Target, a Rap1a immunity protein domain-containing protein from Betaproteobacteria: MLYGHERLTLRQPHMPRFLRSLLCVSLVCAGAVAQAAPTDPVAIKSGFHTGNSYRALGPTSKRNYLAGFVDGAFIAPLFDAPKTELRWIERCVTGMTDEQLVAVVDKWLAENPVRWHESMNILAFVAFKEGCPK

Starting minibinder, 91 residues: DEELAALSEEQRERRRSLRRYVRRNRSNIGAFLNGFFFAYALAGHPDLRPVFHRAMRRVNRILSNGGSDSAAPELEEVVDEMVIEIARYRS

The predicted pose of the binder on its target:
Amino acid sequence: MLYGHERLTLRQPHMPRFLRSLLCVSLVCAGAVAQAAPTDPVAIKSGFHTGNSYRALGPTSKRNYLAGFVDGAFIAPLFDAPKTELRWIERCVTGMTDEQLVAVVDKWLAENPVRWHESMNILAFVAFKEGCPK
Amino acid sequence: DEELAALSEEQRERRRSLRRYVRRNRSNIGAFLNGFFFAYALAGHPDLRPVFHRAMRRVNRILSNGGSDSAAPELEEVVDEMVIEIARYRS
Repeated sequence: MLYGHERLTLRQPHMPRFLRSLLCVSLVCAGAVAQAAPTDPVAIKSGFHTGNSYRALGPTSKRNYLAGFVDGAFIAPLFDAPKTELRWIERCVTGMTDEQLVAVVDKWLAENPVRWHESMNILAFVAFKEGCPK
Repeated sequence: DEELAALSEEQRERRRSLRRYVRRNRSNIGAFLNGFFFAYALAGHPDLRPVFHRAMRRVNRILSNGGSDSAAPELEEVVDEMVIEIARYRS
């Protein structure tokens, strides 16, 4: 289900459930990110980041992005996504720290500059797929 | 509202867990939905793209407005709508 980054938010002690709809996004092409080409900024393939915008993030933001991506991918089988594509990712990243996730992705990005304009969700998946032993 | 009440108990539990995650991880919500949609696309459900496009557009708007504690109720509404639309689509 949801795990990995269960931080208690001391800012929300008793908000009513129906007023607290906080869960569920990809920032496709924030204005600063999408400047180079006309992209569909809300297209699901673009996500919130490209490789270029991800590379500009500070360390904490990179860790947060990859942790969220992995958490989202692991919850999808609860909504009928087949598990076969995801079990191998789960086995690979289980036990990794957020810092390790960043290191795997940063290495792959450094080796593939021609693809930095692509959607970061695709790039992160490929980075894990190529970096993780089968 | 009416469709939320029609969810099965399993779906209601999944929804509660999702909302709990969002409350705890607002800085990650965009990446979370990227992973969530990507898993669905890999599962062969590209026809859910409009559901995720709508959700993503709404969240992008919410996060562009500051995306913090004040945005939590709006993000939870996006989740509720997405859960309903996926359930409706899969029924």

The site is a largely nonpolar helical surface of the target, running from N64 past G68 and G72 to F79, with N121, F125 and several loops alongside. The binder lays its third helix across it, with its second and fourth helices at the edges. All structures and binding outcomes here are computed, with no experimental measurement behind them. Each round changes the binder and is compared with the template, the best design up to that point.

The N28->R variant's predicted affinity rises far above that of the starting design. Asparagine in the third helix rests against target N64 and G68. Arginine keeps both, hydrogen-bonds to N64, touches A67 and reaches D98 for a salt bridge. Its length and positive charge appear to suit this acidic edge, and it enters the template.

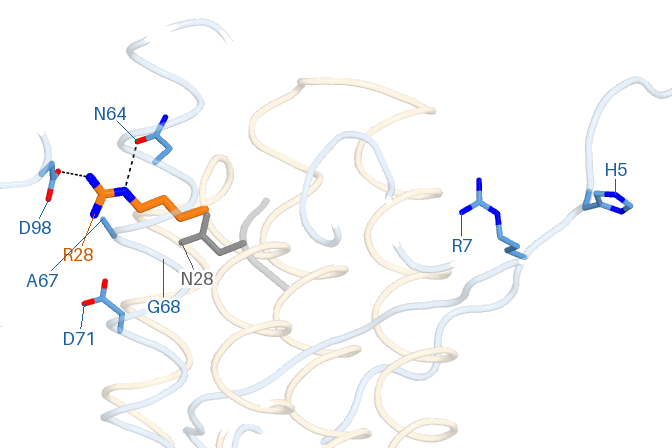
N28->R near target N64, A67, G68, D71 and D98, with the old side chain gray, the new one orange and target residues blue. In every panel, a dashed line is a polar contact in that particular model; only those that persist from model to model count as bonds in the text.

Versus the template, the N25->Q variant is probably a much weaker binder. Neither amide holds a steady target contact from this loop. The binder shifts, but the contacts do not explain the loss.

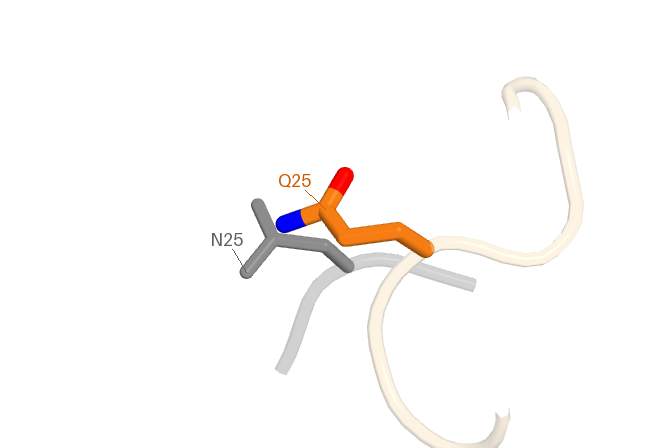
N25->Q, with no target residue close enough to draw.

With P50->D, predicted binding goes down sharply. Neither residue engages the target, though binder M56 leaves target G47 as the pose moves. Proline may help shape the fourth helix, an indirect role aspartate would not fill.

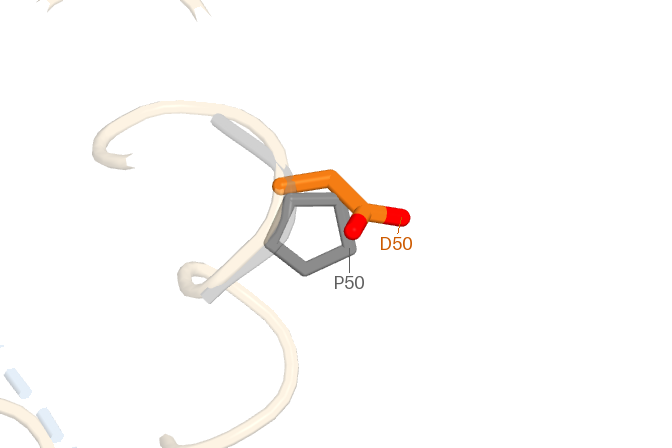
P50->D, with the old binder overlaid on the new pose and no target residue nearby.

Next to the template, the F32->E variant is predicted to bind far worse. The phenylalanine lies over target D71, G72 and I75, whereas the variant has no reliable placement on the target. Burying a carboxylate beside the acidic D71 is a likely cause.

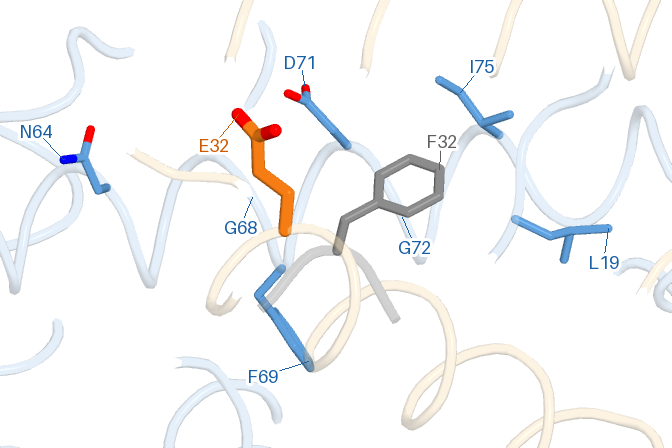
F32->E near target G68, D71, G72 and I75, with the variant overlaid on the earlier pose.

The R19->I variant's affinity probably sinks far below the template's. This second-helix position makes no lasting target contact with either side chain. Binder M56 again loses target G47, but the cause of so large a drop is unclear.

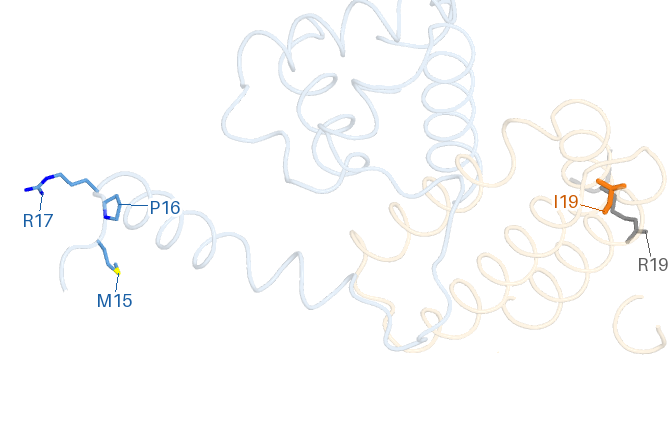
R19->I with target M15, P16 and R17.

Versus the template, the A31->G variant is probably the stronger binder. Alanine sits against target Y65 and G68. With its methyl gone, binder G31 and F32 form backbone hydrogen bonds with target F69 and G68 respectively, and binder S27 meets N64. A closer approach of the helices seems to outweigh the loss of binder R28's hydrogen bond to N64. G31 is kept.

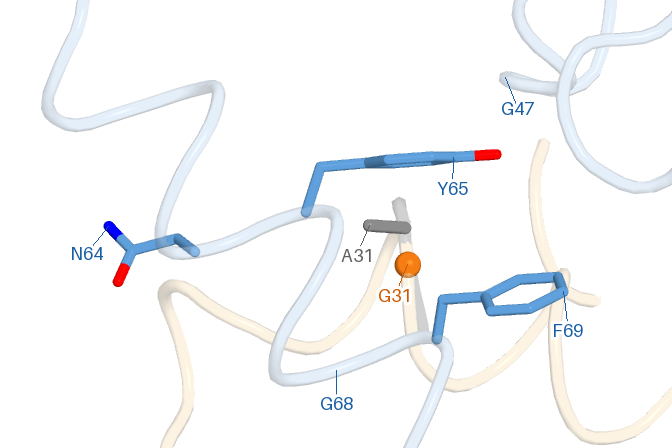
A31->G with target G47, N64, Y65, G68 and F69.

With L18->D, modelled binding falls steeply. Leucine in the second helix covers target F79, and with aspartate no dependable complex emerges. A short, charged side chain is presumably a poor partner for that aromatic ring.

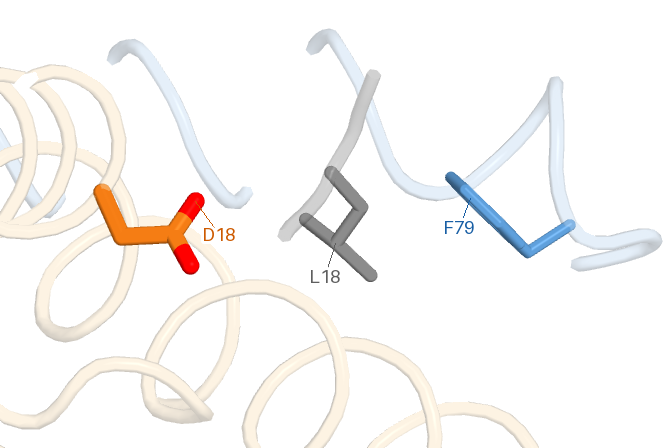
L18->D beside target F79, with the variant overlaid on the earlier pose.

Next to the template, the N60->I variant is expected to bind much worse. Asparagine in the fourth helix only grazes target I44, and isoleucine only grazes G47, while binder R28 comes off G68. These small differences leave the result largely unexplained.

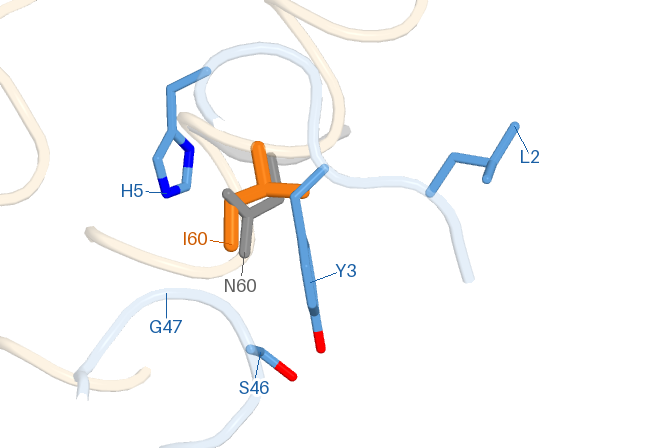
N60->I near target S46 and G47, with the old binder overlaid on the new pose.

The F37->L + Y40->D variant's affinity probably drops far below the template's. Binder Y40 hydrogen-bonds to the backbone of target F79 and A81 and lies along D80, A81 and P82; aspartate retains none of this. Position 37 loses just a glancing contact with target N121. The missing tyrosine looks the likelier cause, but neither change is tested alone.

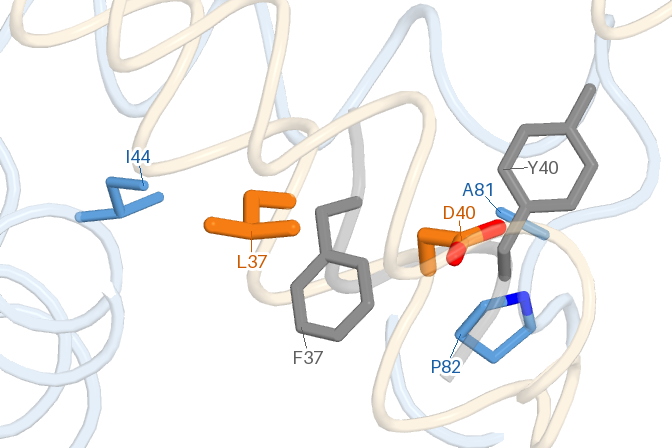
F37->L + Y40->D with target I44, A81 and P82, the old binder overlaid on the new pose.

Versus the template, the G35->A variant is probably far weaker. Glycine barely reaches target F69, G72 and A73, and alanine presses on all three. However, binder G31 loses its backbone bond to F69 and binder F36 leaves G72, suggesting that the methyl wedges the helices apart.

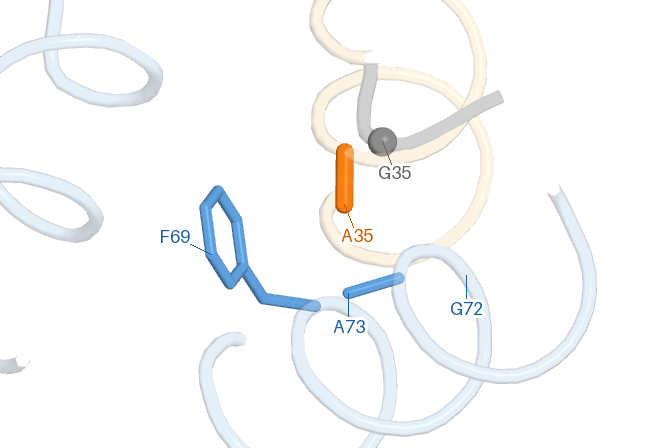
G35->A with target F69, G72 and A73, the old binder overlaid on the new pose.

With H53->A, predicted binding stays about level. Histidine skims target K45 and S46, and alanine skims I44. So light a contact apparently contributes little, and the template retains H53.

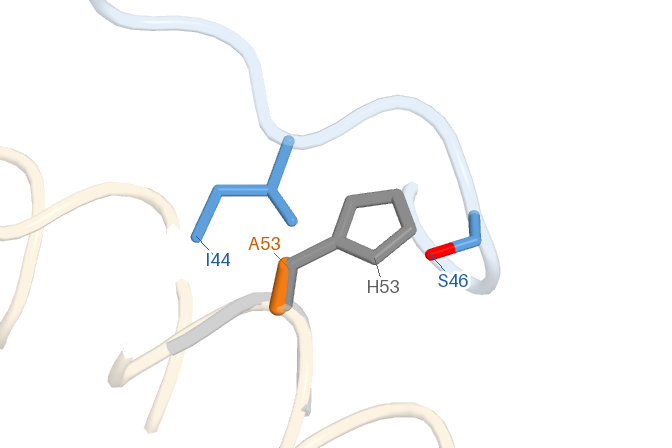
H53->A with target I44 and S46, the old binder overlaid on the new pose.

Next to the template, the L42->W variant is predicted to bind far worse. Leucine fits against target L86 and F125. Tryptophan keeps F125 and trades L86 for packing and hydrogen bonds with E85, but binder F38 loses target F69 and binder V83 loses F79. The bulky ring may push its neighbors out of place.

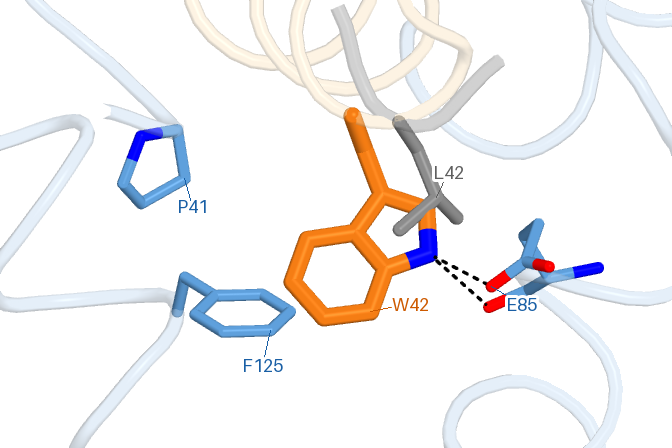
L42->W with target P41, E85 and F125, the old binder overlaid on the new pose.

The F37->Y variant's affinity probably rises above the template's. Phenylalanine hardly touches target N121, whereas tyrosine, in a shifted pose, settles against F48. This aromatic contact with the target loop plausibly supplies the gain, and Y37 joins the template.

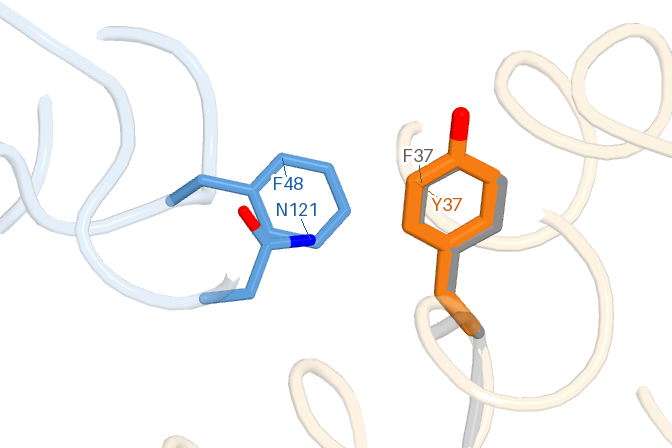
F37->Y with target F48 and N121, the old binder overlaid on the new pose.

Versus the template, the F32->L + R57->Q variant is probably the stronger binder. Leucine preserves the backbone bond to target G68 while giving up the ring's packing on G68, D71 and G72. Position 57 has no steady target contact before or after. A smaller, still nonpolar residue at 32 may fit more easily, but the credit cannot be divided. Both changes carry forward.

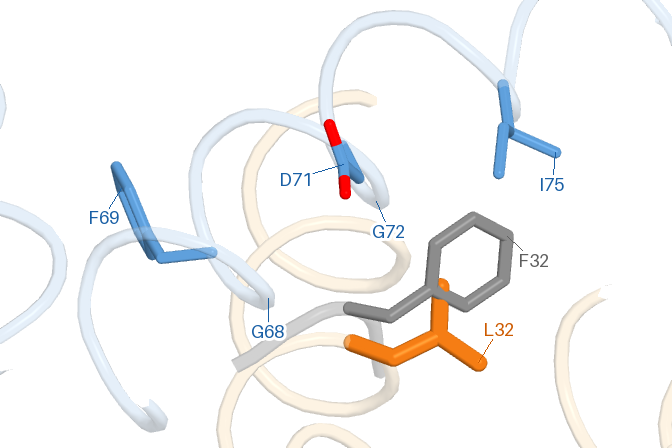
F32->L with target G68, F69, D71, G72 and I75.

With S27->D + R90->I, predicted binding goes down. Aspartate still touches target N64 but lacks serine's hydrogen bond, and isoleucine cannot replace arginine's bond to the backbone of target D80. Binder N34, Y40 and N60 also lose hydrogen bonds. Either change could be responsible.

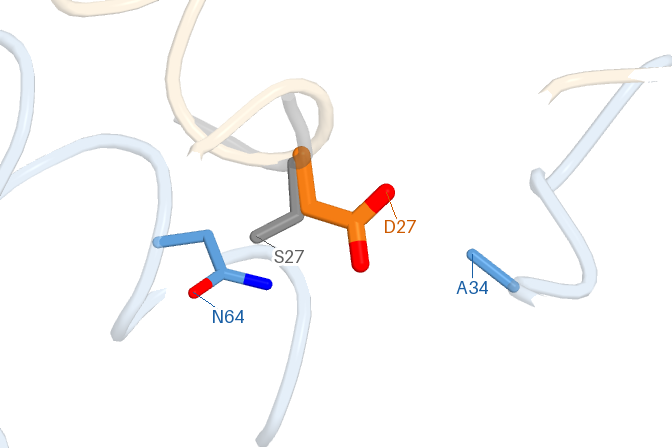
S27->D with target A34 and N64, the old binder overlaid on the new pose.

Next to the template, the N34->S variant is expected to bind about equally well. Asparagine hydrogen-bonds to target Y65 and the G47 backbone and touches F48; serine keeps only packing on Y65. New contacts elsewhere, such as binder F38 with target I122, may compensate. N34 stays.

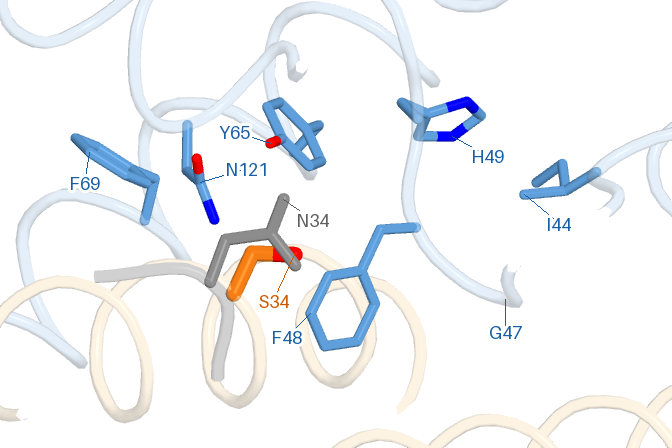
N34->S near target G47, F48, Y65 and F69.

The Y21->L variant's affinity probably sinks far below the template's. Tyrosine reaches from the second helix to lie against target D71 and hydrogen-bond with it. Leucine only brushes D71 and I75, so the loss likely reflects its shorter reach and lack of a hydroxyl.

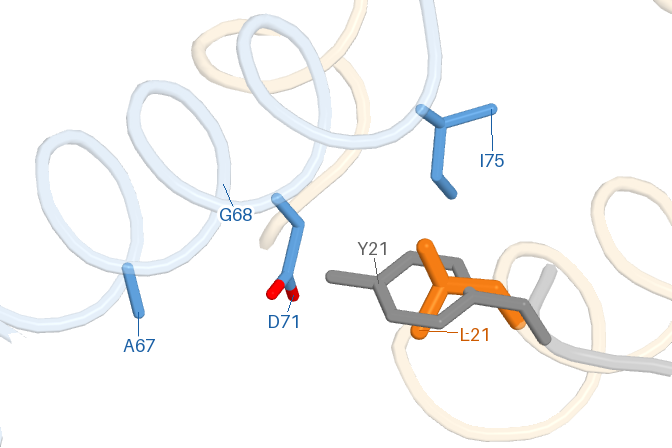
Y21->L with target A67, G68, D71 and I75.

Versus the template, the R14->Q variant is probably the weaker binder. Both side chains lie against target L78 and F79, but only arginine hydrogen-bonds to the L78 backbone. A new bond from binder Q11 to target D80 apparently does not make up for it.

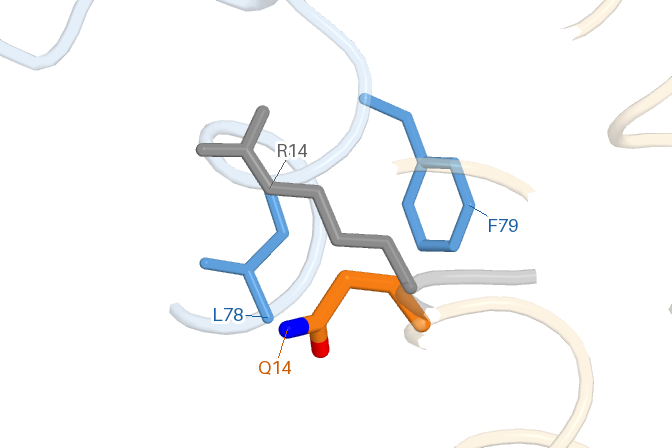
R14->Q with target L78 and F79.

With F36->L, predicted binding goes down. Phenylalanine spans target G72, A76 and F79. Leucine keeps the first two and picks up I75 but misses F79, and binder Y40 loses its bond to the A81 backbone. The larger ring seems better able to cover this patch.

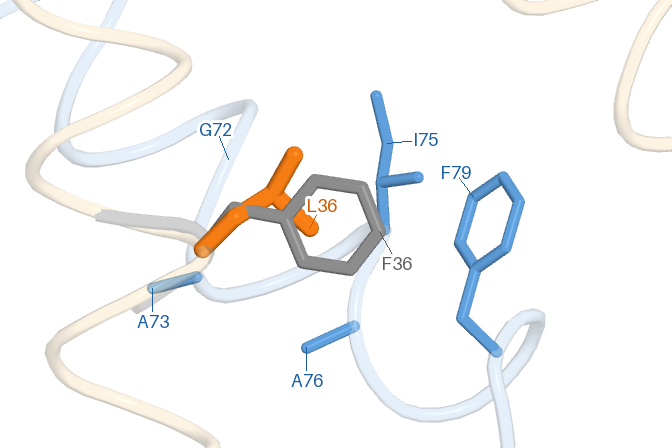
F36->L with target G72, A73, I75, A76 and F79.

The best design overall carries N28->R + A31->G + F32->L + F37->Y + R57->Q. It is predicted to bind far better than the starting design, with a confidently modelled interface.

Final sequence: DEELAALSEEQRERRRSLRRYVRRNRSRIGGLLNGFYFAYALAGHPDLRPVFHRAMQRVNRILSNGGSDSAAPELEEVVDEMVIEIARYRS

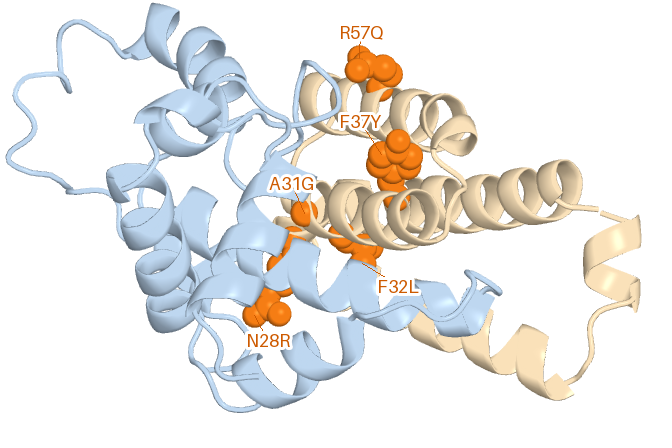
The final complex, with the target pale blue, the binder pale orange and side chains that differ from the start as orange spheres.

For this target, the predictions favor a helix that lies very close to the surface around G68 and G72, with glycine at binder positions 31 and 35 and a nonpolar residue at 32. Around that core they favor binder L18 and F36 against target F79, Y37 against F48, and leucine at 42 beside L86. Binder F38 covers target F69 and F125, and Y40 follows the F79 to P82 stretch, though neither is changed on its own.

At the edges, the predictions favor long side chains that donate hydrogen bonds: binder R28 toward target D71 and D98, Y21 toward D71, and R14 toward the L78 backbone. Positions 34 and 53 tolerate the smaller residues tried. They disfavor acids at 18 and 32, extra bulk at 35 and 42, and the substitutions tried at 19, 25, 50 and 60, where little or no target contact is no guarantee that a change is harmless.